# Shaping a minibinder for a Pseudoalteromonas HEPN protein

The target is a HEPN domain-containing protein from an unclassified Pseudoalteromonas, and the sequence here may be just one domain of it.

Target sequence: MKDEKYISLVCDCLLAFQMLEEGLKILIIGSYEIIAKSTPEEIDFKFDYGSIDDLALKMLIKKYIAVTSNNELIQALKSKDLTKWRNFFAHNAFHHELMKRNSKSQYTEHSYEDLMLVREKIHRLNNDLTKEVIKLRKVKDSI

The site is almost entirely helical and mixes nonpolar, polar and charged side chains. Facing it is a 66-residue minibinder built around three helices.

Starting binder: MDEEREAEFEAIFFHFKKPDIRLIDRFIEMLDAILDAAENLTPKRRRRYERFARILREAKANAEAQ

Backbone model:
């Protein structure tokens, strides 16, 4: 059914965005831990783990870009549309489908094909972040 | 905001009838990498990741048992 496919796609994207955010949090915190271990005793490098948990995707991307040297991932994360898509899936995707089906609005913001491309992009980002988490573990082990 | 993310995650699995097994496997792999790599997780964050992994493994097992 068409509605079931759309709902499944939205749920896939929501889950993928959740994992993207969690991956970014771990990479930021892990990078700060490496920095702390590498800082001379005379300098007290501190950060608040709780403050990272509360950050929205836009701020998570900003903070991760500041601590990574992975240029390809930086460019992918700088895509201007990620925060817009996150907000769409979190707040609007089910509502837009309901409004369209009930003919209450002619509002049709995004095609199914566009959402499929977004899903593919988020999947690729999550694969790249997983590789970065594995690399981060190896760096921590070598210190 | 953390509680909002948890509620969103629960709603995702409530609405899924046929989850994409490839997506589930990739998320399980990522969570396992996180749990292995992050020795200093707070208890709250560790519980969150362990819960996510459990939910995803259960969803995978249910999908495979059909």
């Amino acid at each position: 059914m068409k509605d079931e496919k759309y709902i499944s796609l939205v749920c896939d994207c929501l889950l993928a965005f959740q994992m993207l955010e969690e991956g970014l949090k771990i990479l930021i915190i892990g990078s700060y831990e490496i920095i702390a271990k590498s800082t001379p005793e005379e300098i007290d490098f501190k950060f608040d783990y709780g403050s990272i948990d509360d950050l929205a995707l836009k701020m998570l991307i900003k903070k991760y870009i500041a601590v990574t040297s992975n240029n390809e991932l930086i460019q992918a994360l700088k895509s201007k549309d990620l925060t817009k898509w996150r907000n769409f899936f979190a707040h609007n995707a089910f509502h837009h489908e309901l409004m369209k089906r009930n003919s209450k609005s002619q509002y049709t913001e995004h095609s199914y094909e566009d959402l499929m491309l977004v899903r593919e992009k988020i999947h690729r980002l999550n694969n790249d972040l997983t590789k970065e988490v594995i690399k981060l573990r190896k760096v921590k082990d070598s210190i | 905001m953390d509680e909002e993310r948890e509620a969103e995650f629960e709603a995702i699995f409530f609405h899924f009838k046929k989850p994409d097994i490839r997506l589930i496997d990739r998320f399980i792999e990522m969570l396992d990498a996180i749990l292995d790599a992050a020795e200093n997780l707070t208890p709250k964050r560790r519980r969150r990741y362990e819960r996510f992994a459990r939910i995803l493994r259960e969803a995978k097992a249910n999908a495979e048992a059909q």

Every structure and binding effect here is computed, not measured in a laboratory. Each mutant carries substitutions in the template, the best binder so far. We begin with the starting design, which the prediction cannot place reliably on the target.

## R5→M

What is the predicted binding consequence of R5→M? Decline. This first-helix position trades a positive charge for a flexible, nonpolar side chain. Neither version has a dependable pose, so contacts cannot explain the drop, and the template stays.

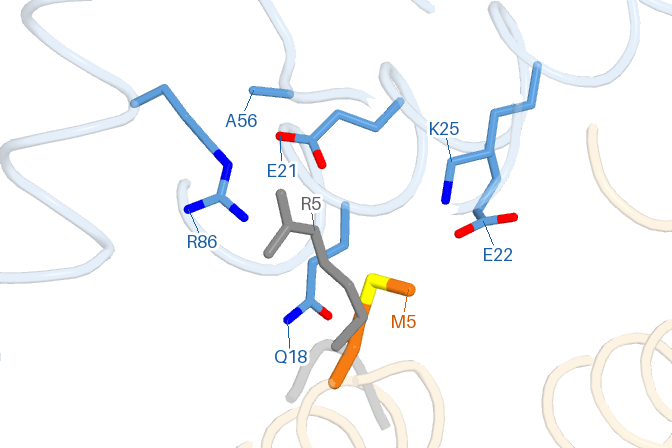
R5→M near target Q18, E21, E22 and K25, with the old side chain gray, the new one orange and target residues blue. Only one of the repeated predictions is pictured each time, with dashes for its possible hydrogen bonds; the text follows the consensus of the predictions, so the two can differ.

## R45→M

Would R45→M hurt how this binder sticks to the target? No, it is predicted to help a great deal. A binder that had no reliable placement now has one, with M45 in its third helix resting against target I29 and D53. Methionine probably suits the nonpolar surface of I29 better than a charged arginine does. This mutant becomes the template.

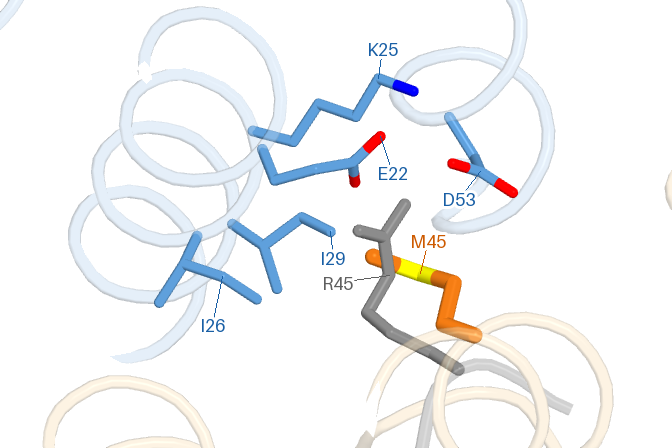
R45→M beside target I26, I29 and D53.

## R5→M + A33→V

Is R5→M + A33→V a stronger predicted binder than the template, or a weaker one? A much weaker one. Binder R5 forms salt bridges with target E21 and E22, though it also sits near the positive K25 and R86; methionine only grazes Q18. In the second helix, valine presses against target T130, V133 and I134, which alanine hardly reaches.

Elsewhere, binder I12 leaves target L15, and binder A37 loses its backbone hydrogen bond to K140. Neither substitution can be blamed separately, and both are dropped.

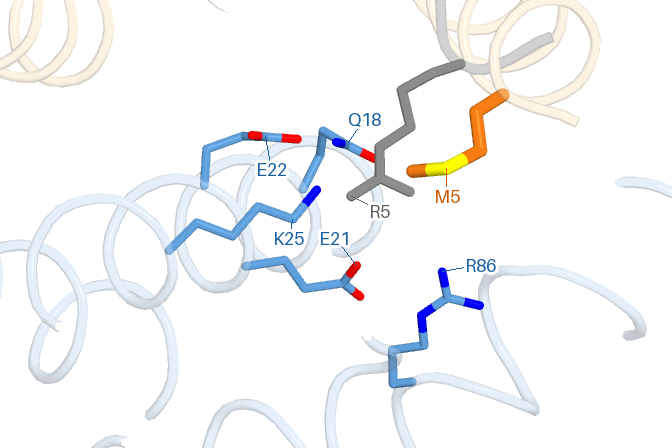
R5→M among target Q18, E21, E22, K25 and R86.

## L31→E + A33→S

For predicted binding, is L31→E + A33→S an improvement or a regression? A large regression, with no trustworthy pose left. In the template's second helix, L31 lies against target M19 and A33 brushes T130, V133 and I134. Putting a charge and a hydroxyl beside these mostly nonpolar surfaces may be costly, though we cannot divide the cost between them.

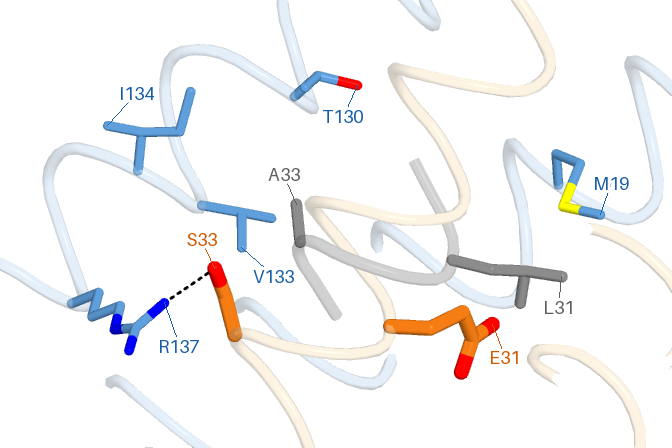
L31→E + A33→S with target M19, T130, V133 and I134.

## R26→K + A33→V

What would you expect R26→K + A33→V to do to binding? It is predicted to strengthen it. Lysine keeps arginine's charge and its faint contact with target N127. Valine again makes firmer contact than alanine with target T130, V133 and I134, while binder A37 loses its backbone hydrogen bond to K140.

The fuller packing is a plausible benefit, but valine has now appeared in both a losing and a winning pair, so it cannot take sole credit. Both substitutions enter the template.

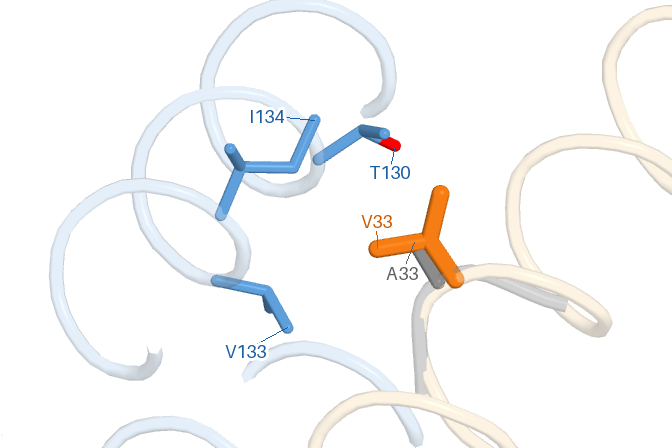
A33→V facing target T130, V133 and I134.

## Y49→H

By your best estimate, does Y49→H strengthen, weaken or preserve binding? It weakens it greatly, by this estimate. In the binder's third helix, both rings hydrogen-bond to target E22 and lie against E22 and I26. The mutant even adds contacts, from binder N40 to target E33 and binder L56 to target L15, so the contacts do not explain the loss. Perhaps the smaller, more polar histidine covers I26 less well. Tyrosine stays.

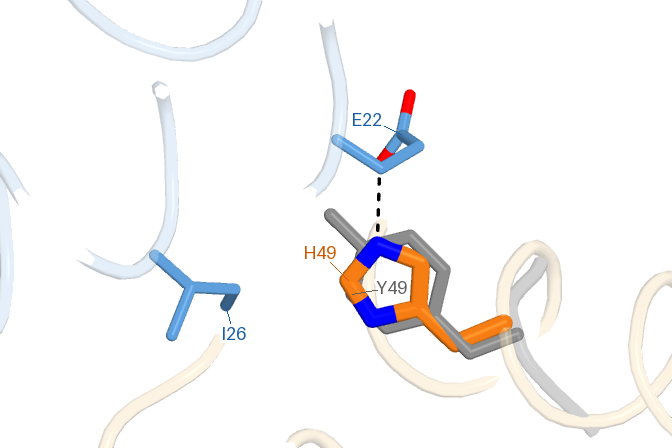
Y49→H beside target E22 and I26.

## I12→M + M45→V

Which verdict describes the predicted effect of I12→M + M45→V? Decline, and a steep one. Binder I12, in the first helix, nestles against target C11, L14 and L15; methionine keeps only L14. At position 45, valine has no lasting contact, probably being too short to reach target I29 and D53.

The binder shifts, losing the R5 salt bridge to target E21 and the contacts of its F27 with A16 and H123. Both replacements are nonpolar, which suggests that shape and reach matter too.

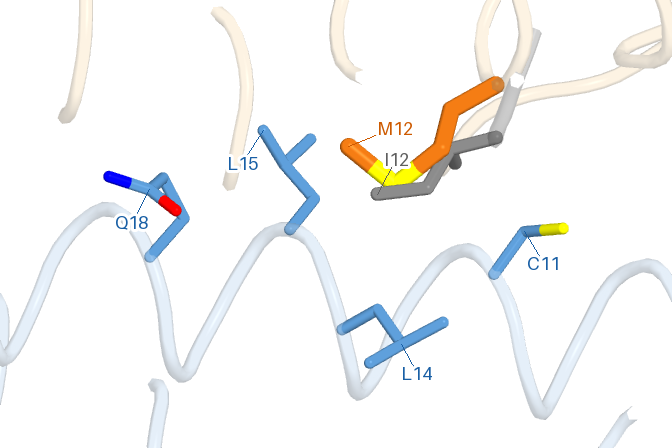
I12→M near target C11, L14 and L15.

## D20→S

Would D20→S hurt the binder's hold on the target? Yes, it is predicted to hurt. This loop aspartate has no persistent target contact, whereas serine hydrogen-bonds to target D12, and binder K18 gains a salt bridge to E4. However, binder I12 and F16 both lose target L15, and F16 also leaves S8. The new polar contacts apparently fail to repay the lost packing, so aspartate remains.

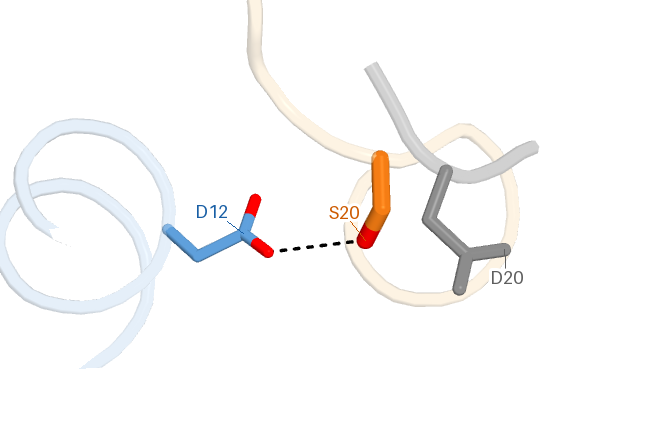
D20→S next to target D12.

## F9→L

Which better describes F9→L in the prediction: stronger than the template, or weaker? Weaker. The binder's first-helix phenylalanine covers target L15 and Q18, while leucine merely skims Q18. Binder F52 picks up Q18, but other contacts go, including the salt bridge from binder E39 to target R137. The broad ring seems to fill this spot better, and it is kept.

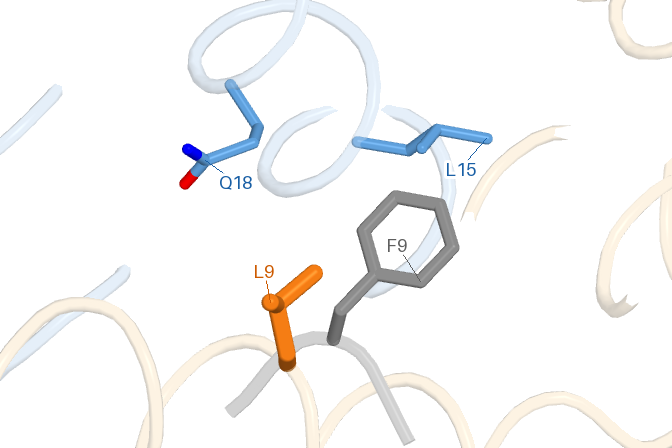
F9→L at target L15 and Q18.

## F9→I + K18→E

Does the prediction make F9→I + K18→E an improvement or a regression? A major regression. Isoleucine holds neither of phenylalanine's partners, target L15 and Q18. In the loop, lysine brushes target E4 and S8; glutamate makes a backbone hydrogen bond to S8 but brings negative charge toward an acidic neighbour. Binder D36 and E39 also lose their links to target R137. The result fits a preference for the ring at position 9, though the charge reversal may contribute.

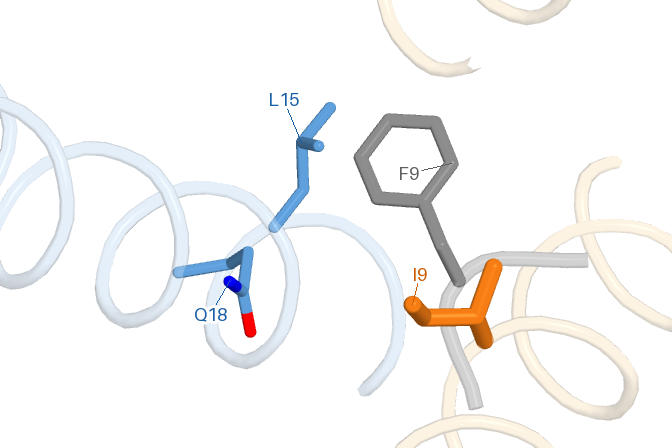
F9→I at target L15 and Q18.

## I12→R + V33→P

What should we expect of I12→R + V33→P? Probably much weaker binding, and the model no longer settles on a pose. Arginine puts a charge where binder I12 meets target C11, L14 and L15. Proline replaces the valine facing target T130, V133 and I134, and it lacks the backbone hydrogen that a helix normally uses. Either change could be enough.

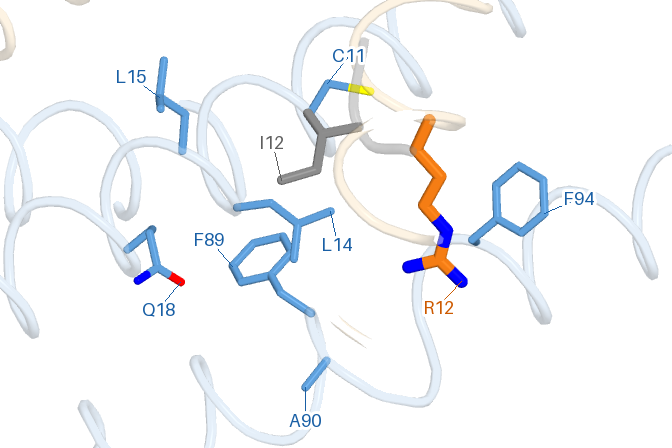
I12→R near target C11, L14, L15 and F94.

## R5→M + L23→T

Would you estimate that R5→M + L23→T strengthens, weakens or preserves binding? It weakens it sharply, in the model. Position 5 exchanges a salt bridge with target E21, and an unfavorable closeness to K25, for contact with Q18. Second-helix L23 leans on target R119 and H123; the shorter threonine keeps H123 but swaps R119 for D12. Binder F16 also comes away from target S8 and L15. Leucine's larger nonpolar surface may matter, but the pair does not isolate it.

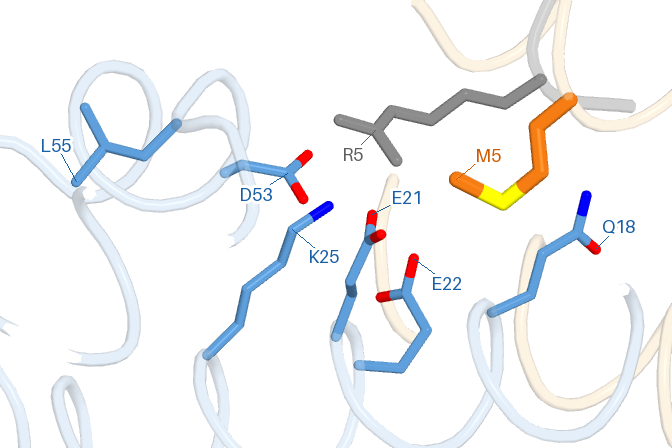
R5→M near target Q18, E21, E22 and K25.

## L41→I + F52→I

What is predicted for binding with L41→I + F52→I? Decline. Loop position 41 only grazes target I26 with either side chain. In the third helix, light contacts with target Q18 and E22 become light contacts with L15 and Q18. These small differences explain little, but binder F13 loses target L15, A38 loses I26 and E39 loses R137, so the damage may be indirect.

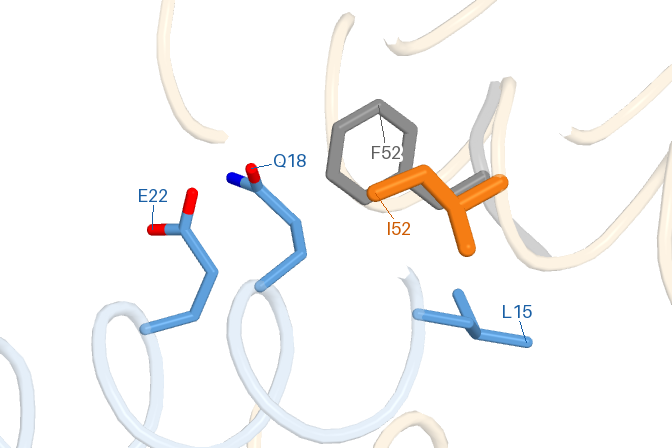
F52→I beside target L15, Q18 and E22.

## R5→T + M30→Q

Will R5→T + M30→Q hurt binding? Yes, badly, according to the prediction. Threonine gives up the salt bridge to target E21 and hardly reaches Q18. Binder M30, in the second helix, sits against target M19 and N126; glutamine keeps N126 and adds a hydrogen bond to N127, but leaves M19. A polar amide may be a poor exchange for that nonpolar contact, although position 5 could share the blame.

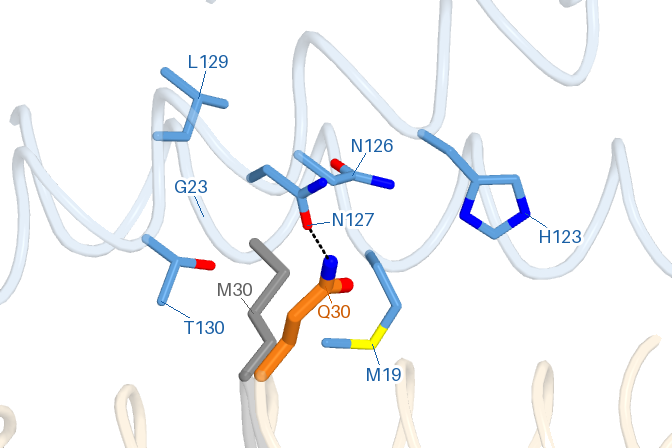
M30→Q among target M19, N126 and N127.

## R48→Y

Is R48→Y modelled as a stronger binder or a weaker one? A far weaker one, with no reliable pose. From the binder's third helix, R48 forms salt bridges with target E22 and D53, despite the nearby positive K25. Neutral tyrosine cannot pair with these acids in the same way. Since this is the only substitution, it is good evidence that the arginine helps anchor the modelled complex.

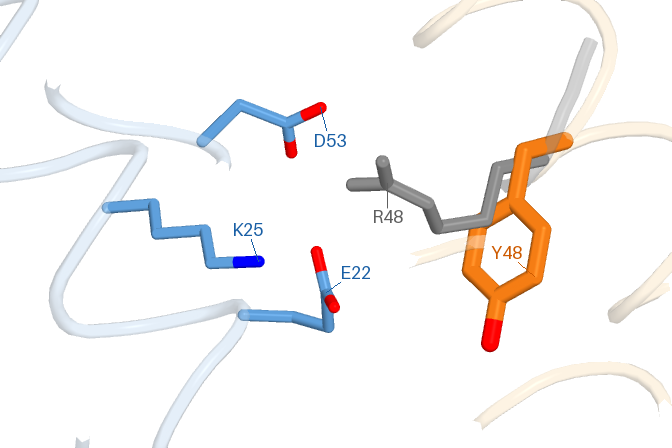
R48→Y with target E22, K25 and D53.

## R5→M + A38→V

In predicted binding, is R5→M + A38→V an improvement or a regression? An improvement. Methionine gives up the salt bridge to target E21 but removes the like-charge encounter with K25, lying lightly across Q18, E21, E22 and K25. In the loop, alanine's contact with target I26 gives way to valine's lighter, wider touch on I26, I29, E33 and K140.

Binder K18 and D20 gain backbone hydrogen bonds to target S8 and D12, while I12 and F27 lose some packing. R5→M fares poorly in the earlier mutants, so its value seems to depend on context, and the contacts give no clear cause for this gain. Both substitutions join the template.

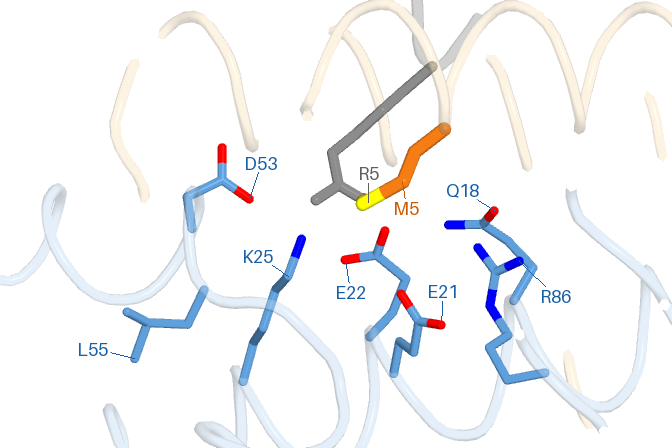
R5→M near target Q18, E21, E22 and K25.

## E6→Q + L23→T

What do you expect E6→Q + L23→T to do to binding strength? Probably weaken it greatly. First-helix E6 has no stable target contact, and glutamine just brushes Q18. Binder L23 now touches target D12, R119 and H123, of which threonine keeps only H123. The binder moves, its I12 leaving target L14, F16 leaving C11 and D20 losing a salt bridge to R119. Both mutants containing L23→T do badly, which hints that leucine helps seat this helix.

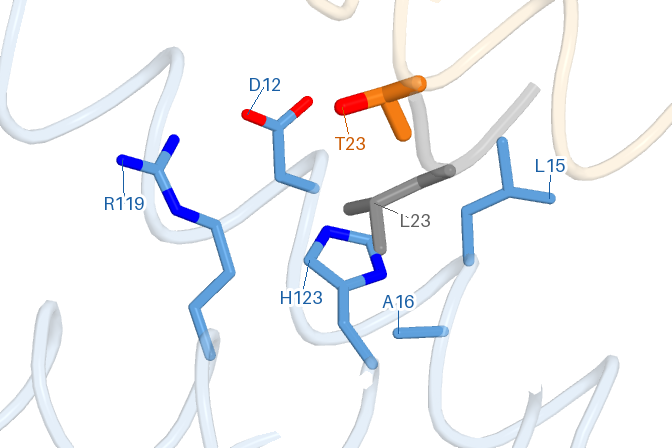
L23→T among target D12, R119 and H123.

## E6→Q + D20→S

What is your estimate for E6→Q + D20→S: stronger, weaker or unchanged binding? Much weaker, by this estimate. Position 6 makes no lasting contact either way. In this template, binder D20 forms a salt bridge with target R119, though it lies near the acidic D12 and E120. Serine keeps the backbone hydrogen bond to D12 and sheds both the repulsion and the bridge.

Binder F9 also loses target Q18, and K26 loses T130. Serine did worse earlier, when there was no bridge to lose, so aspartate may also help shape the loop.

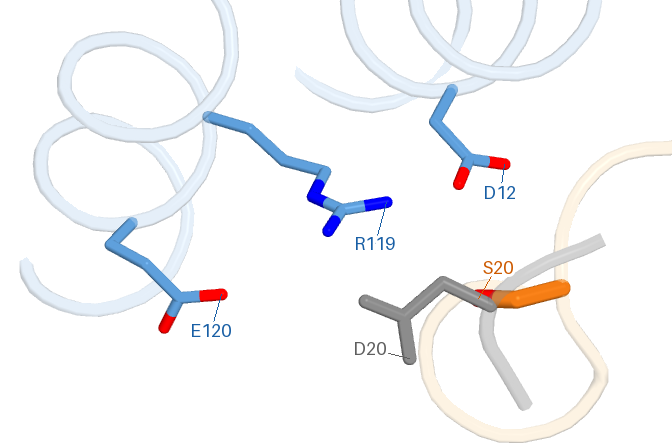
D20→S with target D12, R119 and E120.

## I34→V + L56→K

What verdict sums up the predicted binding effect of I34→V + L56→K? Decline, by a wide margin. In the second helix, valine retains isoleucine's contact with target I26. In the third, leucine rests on target L15, which lysine scarcely meets. Binder L23 also loses target R119, and K26 loses M19. A charge beside nonpolar L15 is a plausible cause, though the smaller valine may contribute.

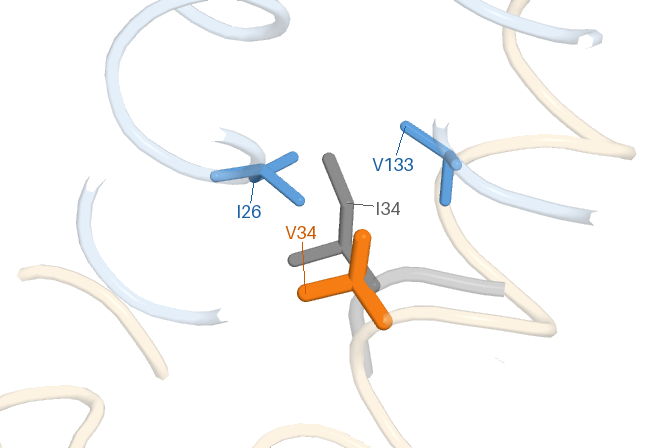
I34→V near target I26 and V133.

## What this target wants

The best design carries R5→M + R26→K + A33→V + A38→V + R45→M. It is predicted to bind far better than the start, with a confidently modelled interface.

Final binder: MDEEMEAEFEAIFFHFKKPDIRLIDKFIEMLDVILDAVENLTPKMRRRYERFARILREAKANAEAQ

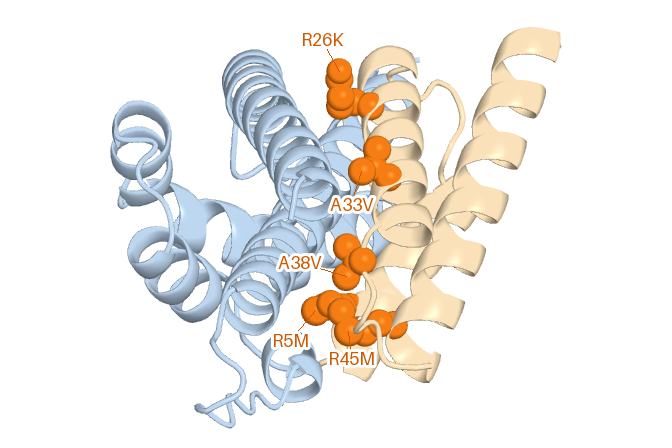
The final complex, with the target pale blue, the binder pale orange and side chains that differ from the start as orange spheres.

The clearest preferences come from single substitutions. The predictions favor a long nonpolar methionine at binder position 45 against target I29 and D53, arginine at 48 between E22 and D53, and tyrosine at 49 over E22 and I26. They also favor phenylalanine at 9 against target L15 and Q18, and aspartate at loop position 20, which ends up paired with R119.

Paired substitutions give less certain support to a broad nonpolar face: binder I12 on target C11 and L14, L23 on R119 and H123, M30 on M19, V33 on V133, I34 on I26, and L56 on L15. Binder M5, K26 and V38 are favored only as parts of their combinations.

The predictions argue against shrinking the aromatic rings, shortening the side chains at 23 and 45, removing the charge at 48, or putting polar groups or proline on the packing face. An added hydrogen bond is not enough to recommend a mutant here, especially when nonpolar contact is lost with it.